The target was a DUF1353 domain-containing protein from Helicobacter.

Target sequence: MSKFRDPLHVKVLDDGKHYEVLQTFTYYLDSNKEALLKVEQGFITDFASVPRVFWSIYPPFGRYTKCAVLHDRLCVAFLNKELWNNVAVDKDKLPAVLQNRFIRRYEADQLFLESMKAIKVNAFTRSVLYACVRVYAIFKYGFKA

Starting minibinder sequence: QKYRSAYIFMEEDEDGNFTEIFTVDDGSKLKIYEDNDGNIDYYSYDKNGKEKRISFRRFVRDFLDKLENQ

Predicted starting complex, target first:
Amino acid sequence: MSKFRDPLHVKVLDDGKHYEVLQTFTYYLDSNKEALLKVEQGFITDFASVPRVFWSIYPPFGRYTKCAVLHDRLCVAFLNKELWNNVAVDKDKLPAVLQNRFIRRYEADQLFLESMKAIKVNAFTRSVLYACVRVYAIFKYGFKA
Amino acid sequence: QKYRSAYIFMEEDEDGNFTEIFTVDDGSKLKIYEDNDGNIDYYSYDKNGKEKRISFRRFVRDFLDKLENQ
Repeated sequence: MSKFRDPLHVKVLDDGKHYEVLQTFTYYLDSNKEALLKVEQGFITDFASVPRVFWSIYPPFGRYTKCAVLHDRLCVAFLNKELWNNVAVDKDKLPAVLQNRFIRRYEADQLFLESMKAIKVNAFTRSVLYACVRVYAIFKYGFKA
Repeated sequence: QKYRSAYIFMEEDEDGNFTEIFTVDDGSKLKIYEDNDGNIDYYSYDKNGKEKRISFRRFVRDFLDKLENQ
């Protein structure tokens, strides 16, 4: 059983660069399978987690695409000062360490790596993608981001 | 410039095999299939729906062409 419980269904918008999530999808955060994060229907992403310059090696979609969409959602939550509660299906099922806590950029980036491991994205691909988001975050927001 | 409406659908089966389908509203379709061992195949479809295996390079080119007008 995948840690992603739902298919990904997106529409490419008229600018050819943004994608709208057509169906809410969820990711279970821990082994008890009750702590679910969600990416809600209507969320718009540009796949910033997969830079276009890498499309000669990494197609715009693949096994990692749900991970990239989840990561984009969490990065938006970080910028908007959202709590982990806001991205949970049921906030009372979150690990206590996350309840009523703001999402940090580092946490979003770490979850990108963890989710790619969970669905068996190969080590080279996940390492490159993770390094890209960490380097960007450190330059943009500083070492503690 | 506007792009054609296009959709991406992806799902993993019980065995961990991964399927991703890119569909354009003109009927064009591309598919990625990744088995549980990490082997990846790419497919295109003709107007009758006949599946043809294509290279990664052809897949990327076709994908970008279907988003085209930039």

Every structure and binding effect described here was predicted by computation, and none was measured.

The first variant carried the binder change S5F, and predicted binding was unchanged. S5, in a loop, had only grazed target K11, and the phenylalanine did no more than graze target V12. The larger side chain apparently found little to rest against. The starting design remained the template, the best design so far and the basis for the next variant.

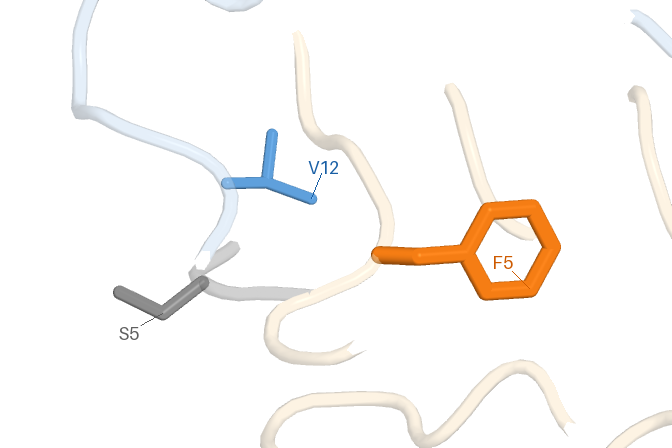
S5F near target V12, with the old binder laid onto the new pose, the old side chain in gray, the new one in orange and the target in blue. In every panel, a dashed line is a polar contact in that particular model; the text goes by what most predictions agree on, which may be fewer bonds.

M10P reduced predicted binding. In the binder's first strand, M10 had formed a backbone hydrogen bond with target L8 and nestled against target L8, T65 and K66. The variant could not be placed reliably on the target, so its contacts were unknown. Proline lacks an amide hydrogen and fits poorly in strands, so it may have disrupted the backbone pairing.

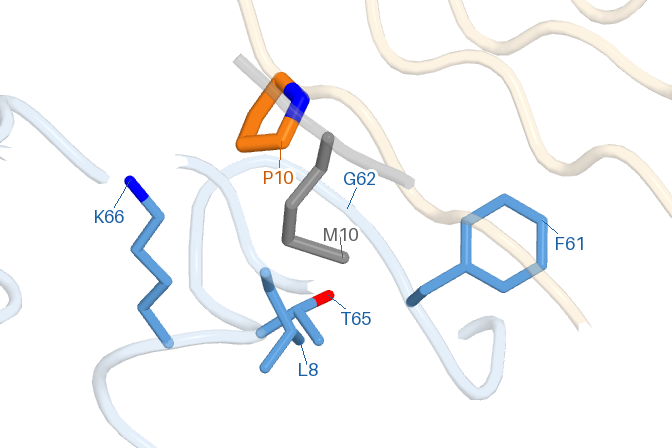
M10P with target L8, F61, G62, T65 and K66.

Q70L, at the binder's C-terminus, was predicted to boost binding greatly. The glutamine had made no lasting contact with the target, whereas the leucine settled against target V12, which binder I8 now reached as well. A nonpolar side chain probably suited this spot because it could help shield the valine from water. This variant became the template.

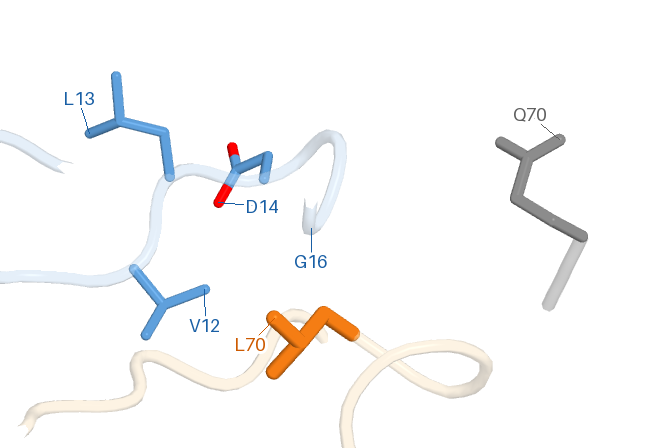
Q70L with target V12, L13, D14 and G16, with the old binder laid onto the new pose.

With V60M, in the binder's helix, predicted binding stayed about the same. The valine had just brushed target W55 and P60, and the longer methionine made fuller contact with both. However, binder Y42 lost touch with target P59, and binder F59 with target P60, which may have offset the gain. The change was not kept.

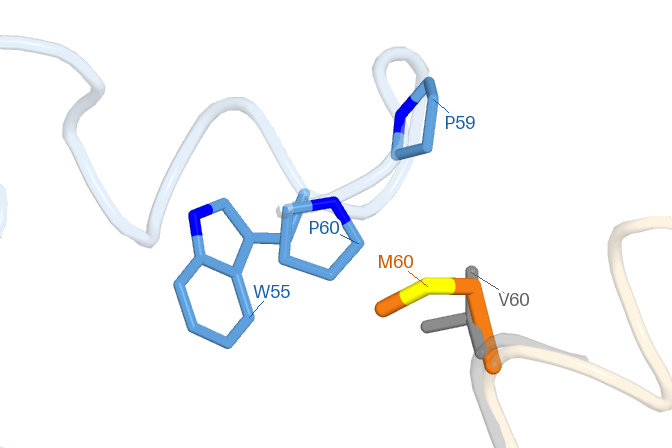
V60M beside target W55, P59 and P60.

N36E improved predicted binding. The asparagine, in a binder loop, had lightly touched target R63 and K120, while the glutamate held no stable contact, so the contacts did not explain the result. One possibility is that its negative charge attracted those positive side chains from a distance. The template now carried N36E/Q70L.

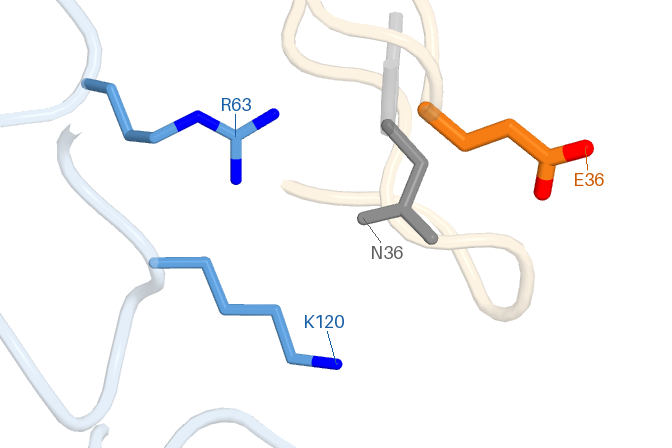
N36E with target R63 and K120.

Predicted binding fell with E20R, in the binder's second strand. The glutamate had lain against target F61 and G62 and hydrogen-bonded to the backbone of target R63. Arginine kept the same neighbors but bonded to the backbone of target F61 instead, and binder I32 lost contact with target P59. Extra bulk, or a positive charge close to target R63, may have been unfavorable. The template kept E20.

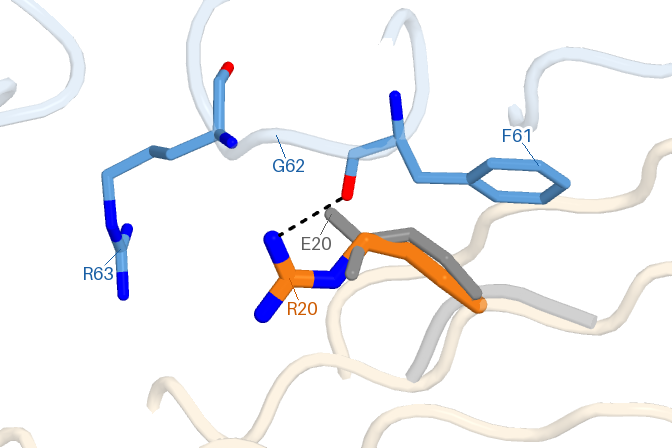
E20R beside target F61, G62 and R63.

A6S, in the first strand, was predicted to diminish binding and was dropped. Both alanine and serine touched target V12 and hydrogen-bonded to it backbone to backbone, so the contacts offered no explanation. Plausibly, the serine hydroxyl was costly to pull out of water beside a nonpolar valine.

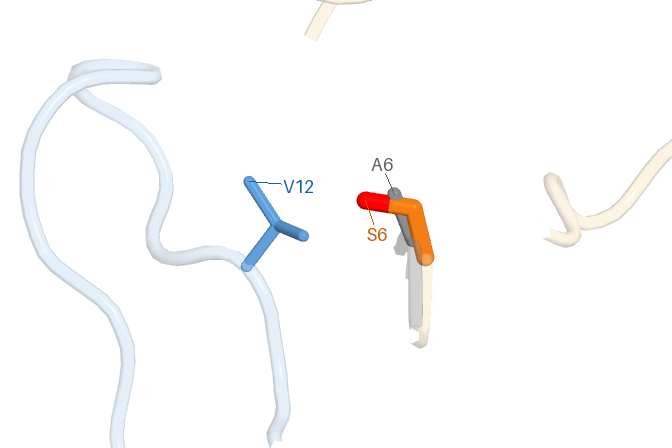
A6S next to target V12.

F9Y made little difference to predicted binding. Either ring, projecting from the binder's first strand, rested on target P7 and H9. The added hydroxyl seemed neither to help nor to interfere, and the template retained F9.

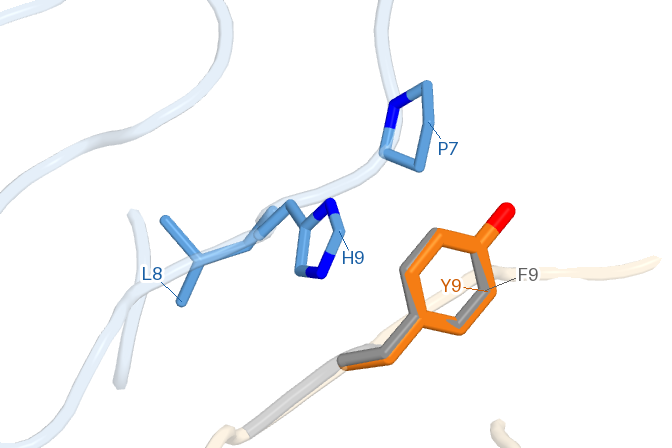
F9Y with target P7, L8 and H9.

The helix change F63L reduced predicted binding. The phenylalanine had spanned target W55, P60 and F61, but leucine reached only F61, and binder F22 also lost its contact with that residue. Leucine is hydrophobic too, so this patch of rings probably favored the reach and flat face of an aromatic side chain. The binder kept F63.

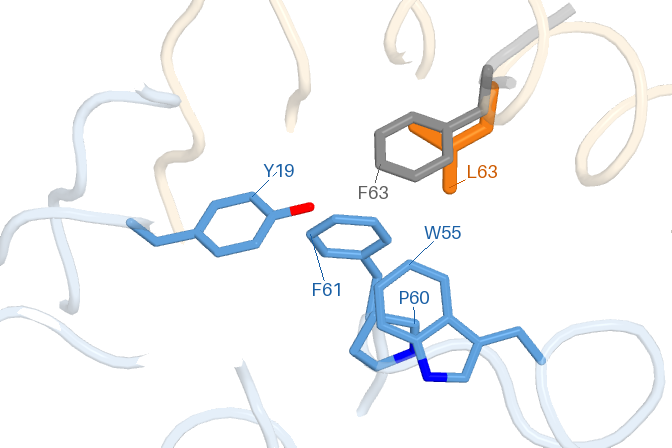
F63L among target Y19, W55, P60 and F61.

I8T sharply reduced predicted binding. From the first strand, the isoleucine had fitted among target V10, V12, Y19 and F61. Threonine preserved the backbone hydrogen bond to target V10 and still touched V10 and F61, but no longer reached V12 or Y19. A smaller, polar side chain likely left this hydrophobic site underfilled, and the change was discarded.

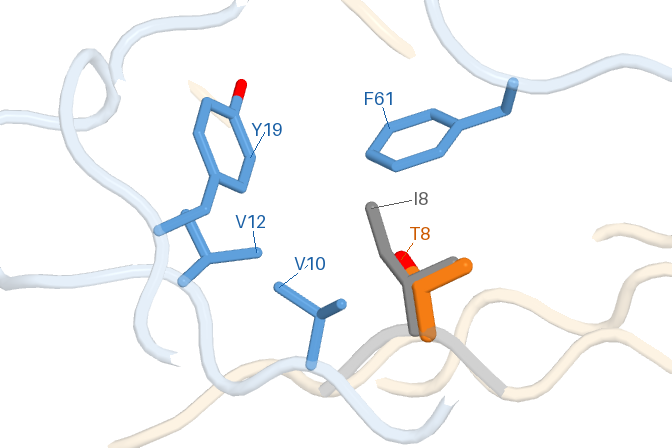
I8T among target V10, V12, Y19 and F61.

L70K was predicted to diminish binding greatly. The leucine's contact with target V12 disappeared, and lysine found no consistent partner. Elsewhere, binder I32 parted from target P59 and F61. Both glutamine and lysine had now fared much worse than leucine here, suggesting that the position needed a nonpolar tip and that length alone would not do. L70 stayed in the template.

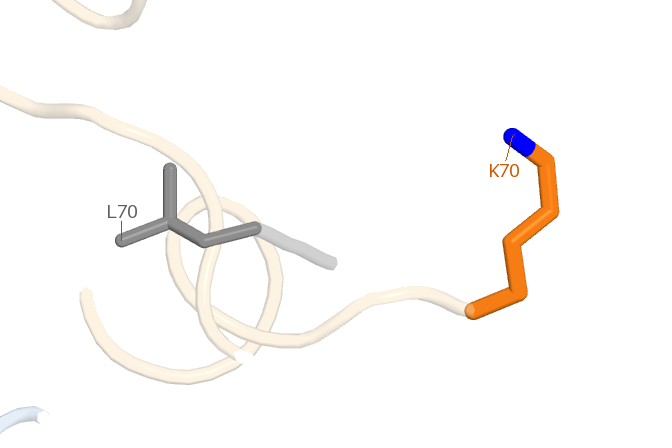
L70K, with the old binder laid onto the new pose and no target residue close enough to be drawn.

V60M was tried again, this time on the N36E/Q70L template, and predicted binding was unchanged. Where valine had skimmed target W55 and P60, methionine leaned on both and on target P59. Binder F59 again lost its contact with target P60, so the methionine may mostly have taken over surface that a neighbor already covered. The template kept V60.

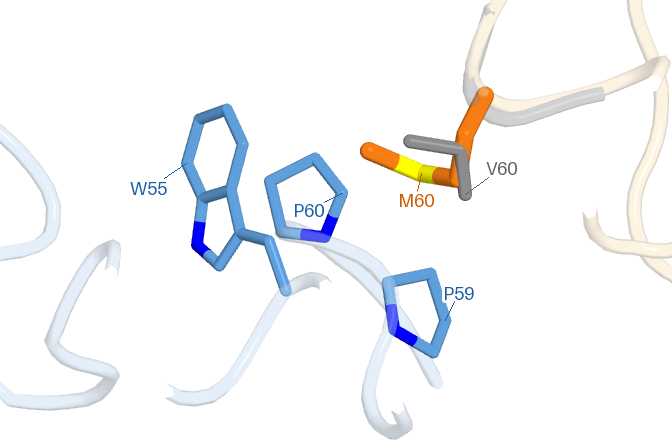
V60M with target W55, P59 and P60.

With Y7Q, in the first strand, predicted binding was reduced. The tyrosine had lain against target K11 and L22. Glutamine gave up both, instead touching and hydrogen-bonding to target H9. That bond, which would compete with water, apparently did not replace a broad ring covering the leucine and the lysine's hydrocarbon stem. The change was set aside.

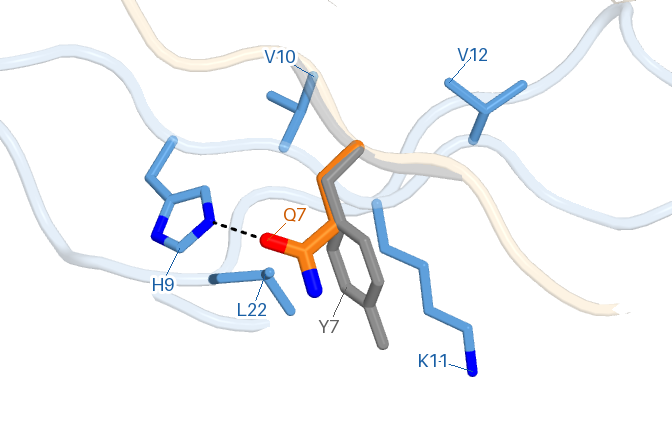
Y7Q with target H9, V10, K11, V12 and L22.

E20G improved predicted binding. Removing the side chain cost the contact with target G62 and the hydrogen bond to the backbone of target R63, leaving only a faint touch on target F61. In exchange, binder F18 met target G62, binder E34 gained a backbone hydrogen bond to target R63, and binder E11 reached target P7. With glycine ahead of glutamate, and glutamate ahead of arginine, the likeliest reading was that less bulk let this target loop settle against the binder. The change joined the template.

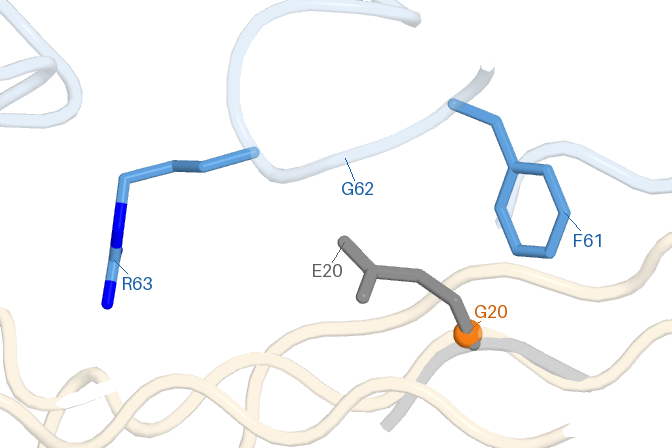
E20G beside target F61, G62 and R63.

Predicted binding held steady with I8L. Leucine kept the backbone hydrogen bond to target V10 and the contacts with target V10, Y19 and F61, though not the one with V12. Threonine had also lost target V12, so its much poorer result more likely came from its polarity or its failure to reach target Y19. The template retained I8.

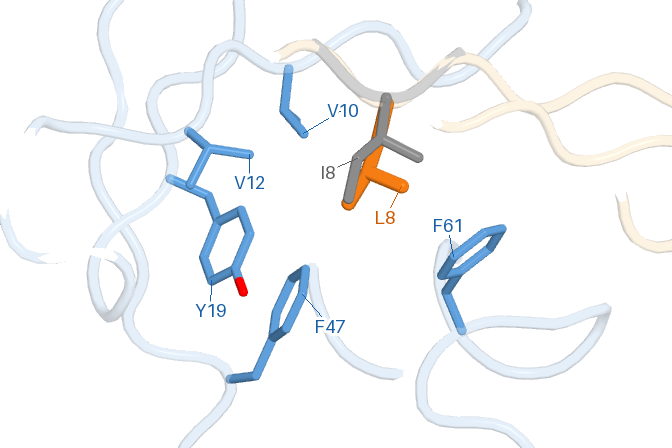
I8L among target V10, V12, Y19, F47 and F61.

L67W, in the helix, caused a large drop in predicted binding. The leucine had sat at the fringe of target V12, G16, Y19 and R52. Tryptophan pressed against target V12, and binder E68 gained a salt bridge with target R52. However, binder I32, F56 and F59 lost their contacts with target P59, Y58 and P60, respectively. The bulky ring may have nudged the binder away from that loop, and the change was not kept.

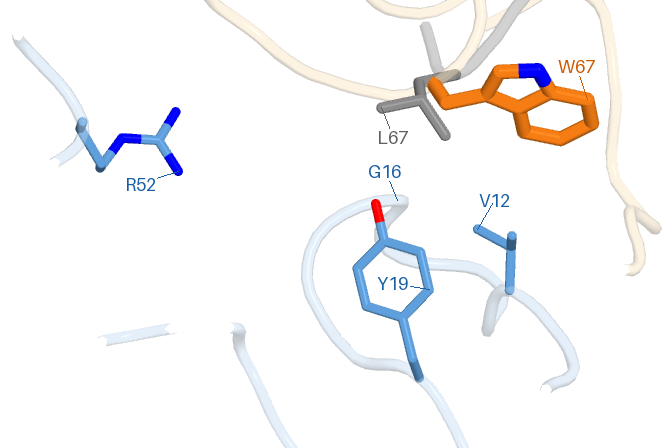
L67W with target V12, G16, Y19 and R52.

The best design overall carried E20G/N36E/Q70L, and its predicted binding was greatly improved over the start.

Final sequence: QKYRSAYIFMEEDEDGNFTGIFTVDDGSKLKIYEDEDGNIDYYSYDKNGKEKRISFRRFVRDFLDKLENL

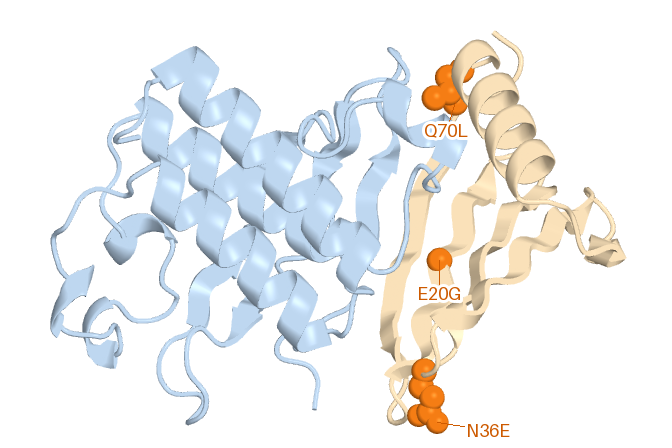
The final complex, with the target in pale blue, the binder in pale orange and the side chains that differ from the start as orange spheres.

For this target, the predictions favored a binder strand that paired with the target's own, with backbone hydrogen bonds from binder positions 6, 8 and 10 to target V12, V10 and L8. Along that strand they preferred a small nonpolar alanine at 6, an aromatic tyrosine at 7, and isoleucine or leucine at 8, while phenylalanine and tyrosine served equally at 9. Beyond the strand, they favored an aromatic ring at binder position 63 to span target W55, P60 and F61, and a leucine at binder position 70 to cover target V12.

Around target R63, which formed salt bridges with binder E12 and E34, the predictions favored room and negative charge: glycine at binder position 20 and glutamate at 36. The binder changes to avoid were proline at 10, polar replacements at 6, 7, 8 or 70, a smaller side chain at 63, arginine at 20 and tryptophan at 67. Extra contact alone, as with methionine at 60, did not improve predicted binding.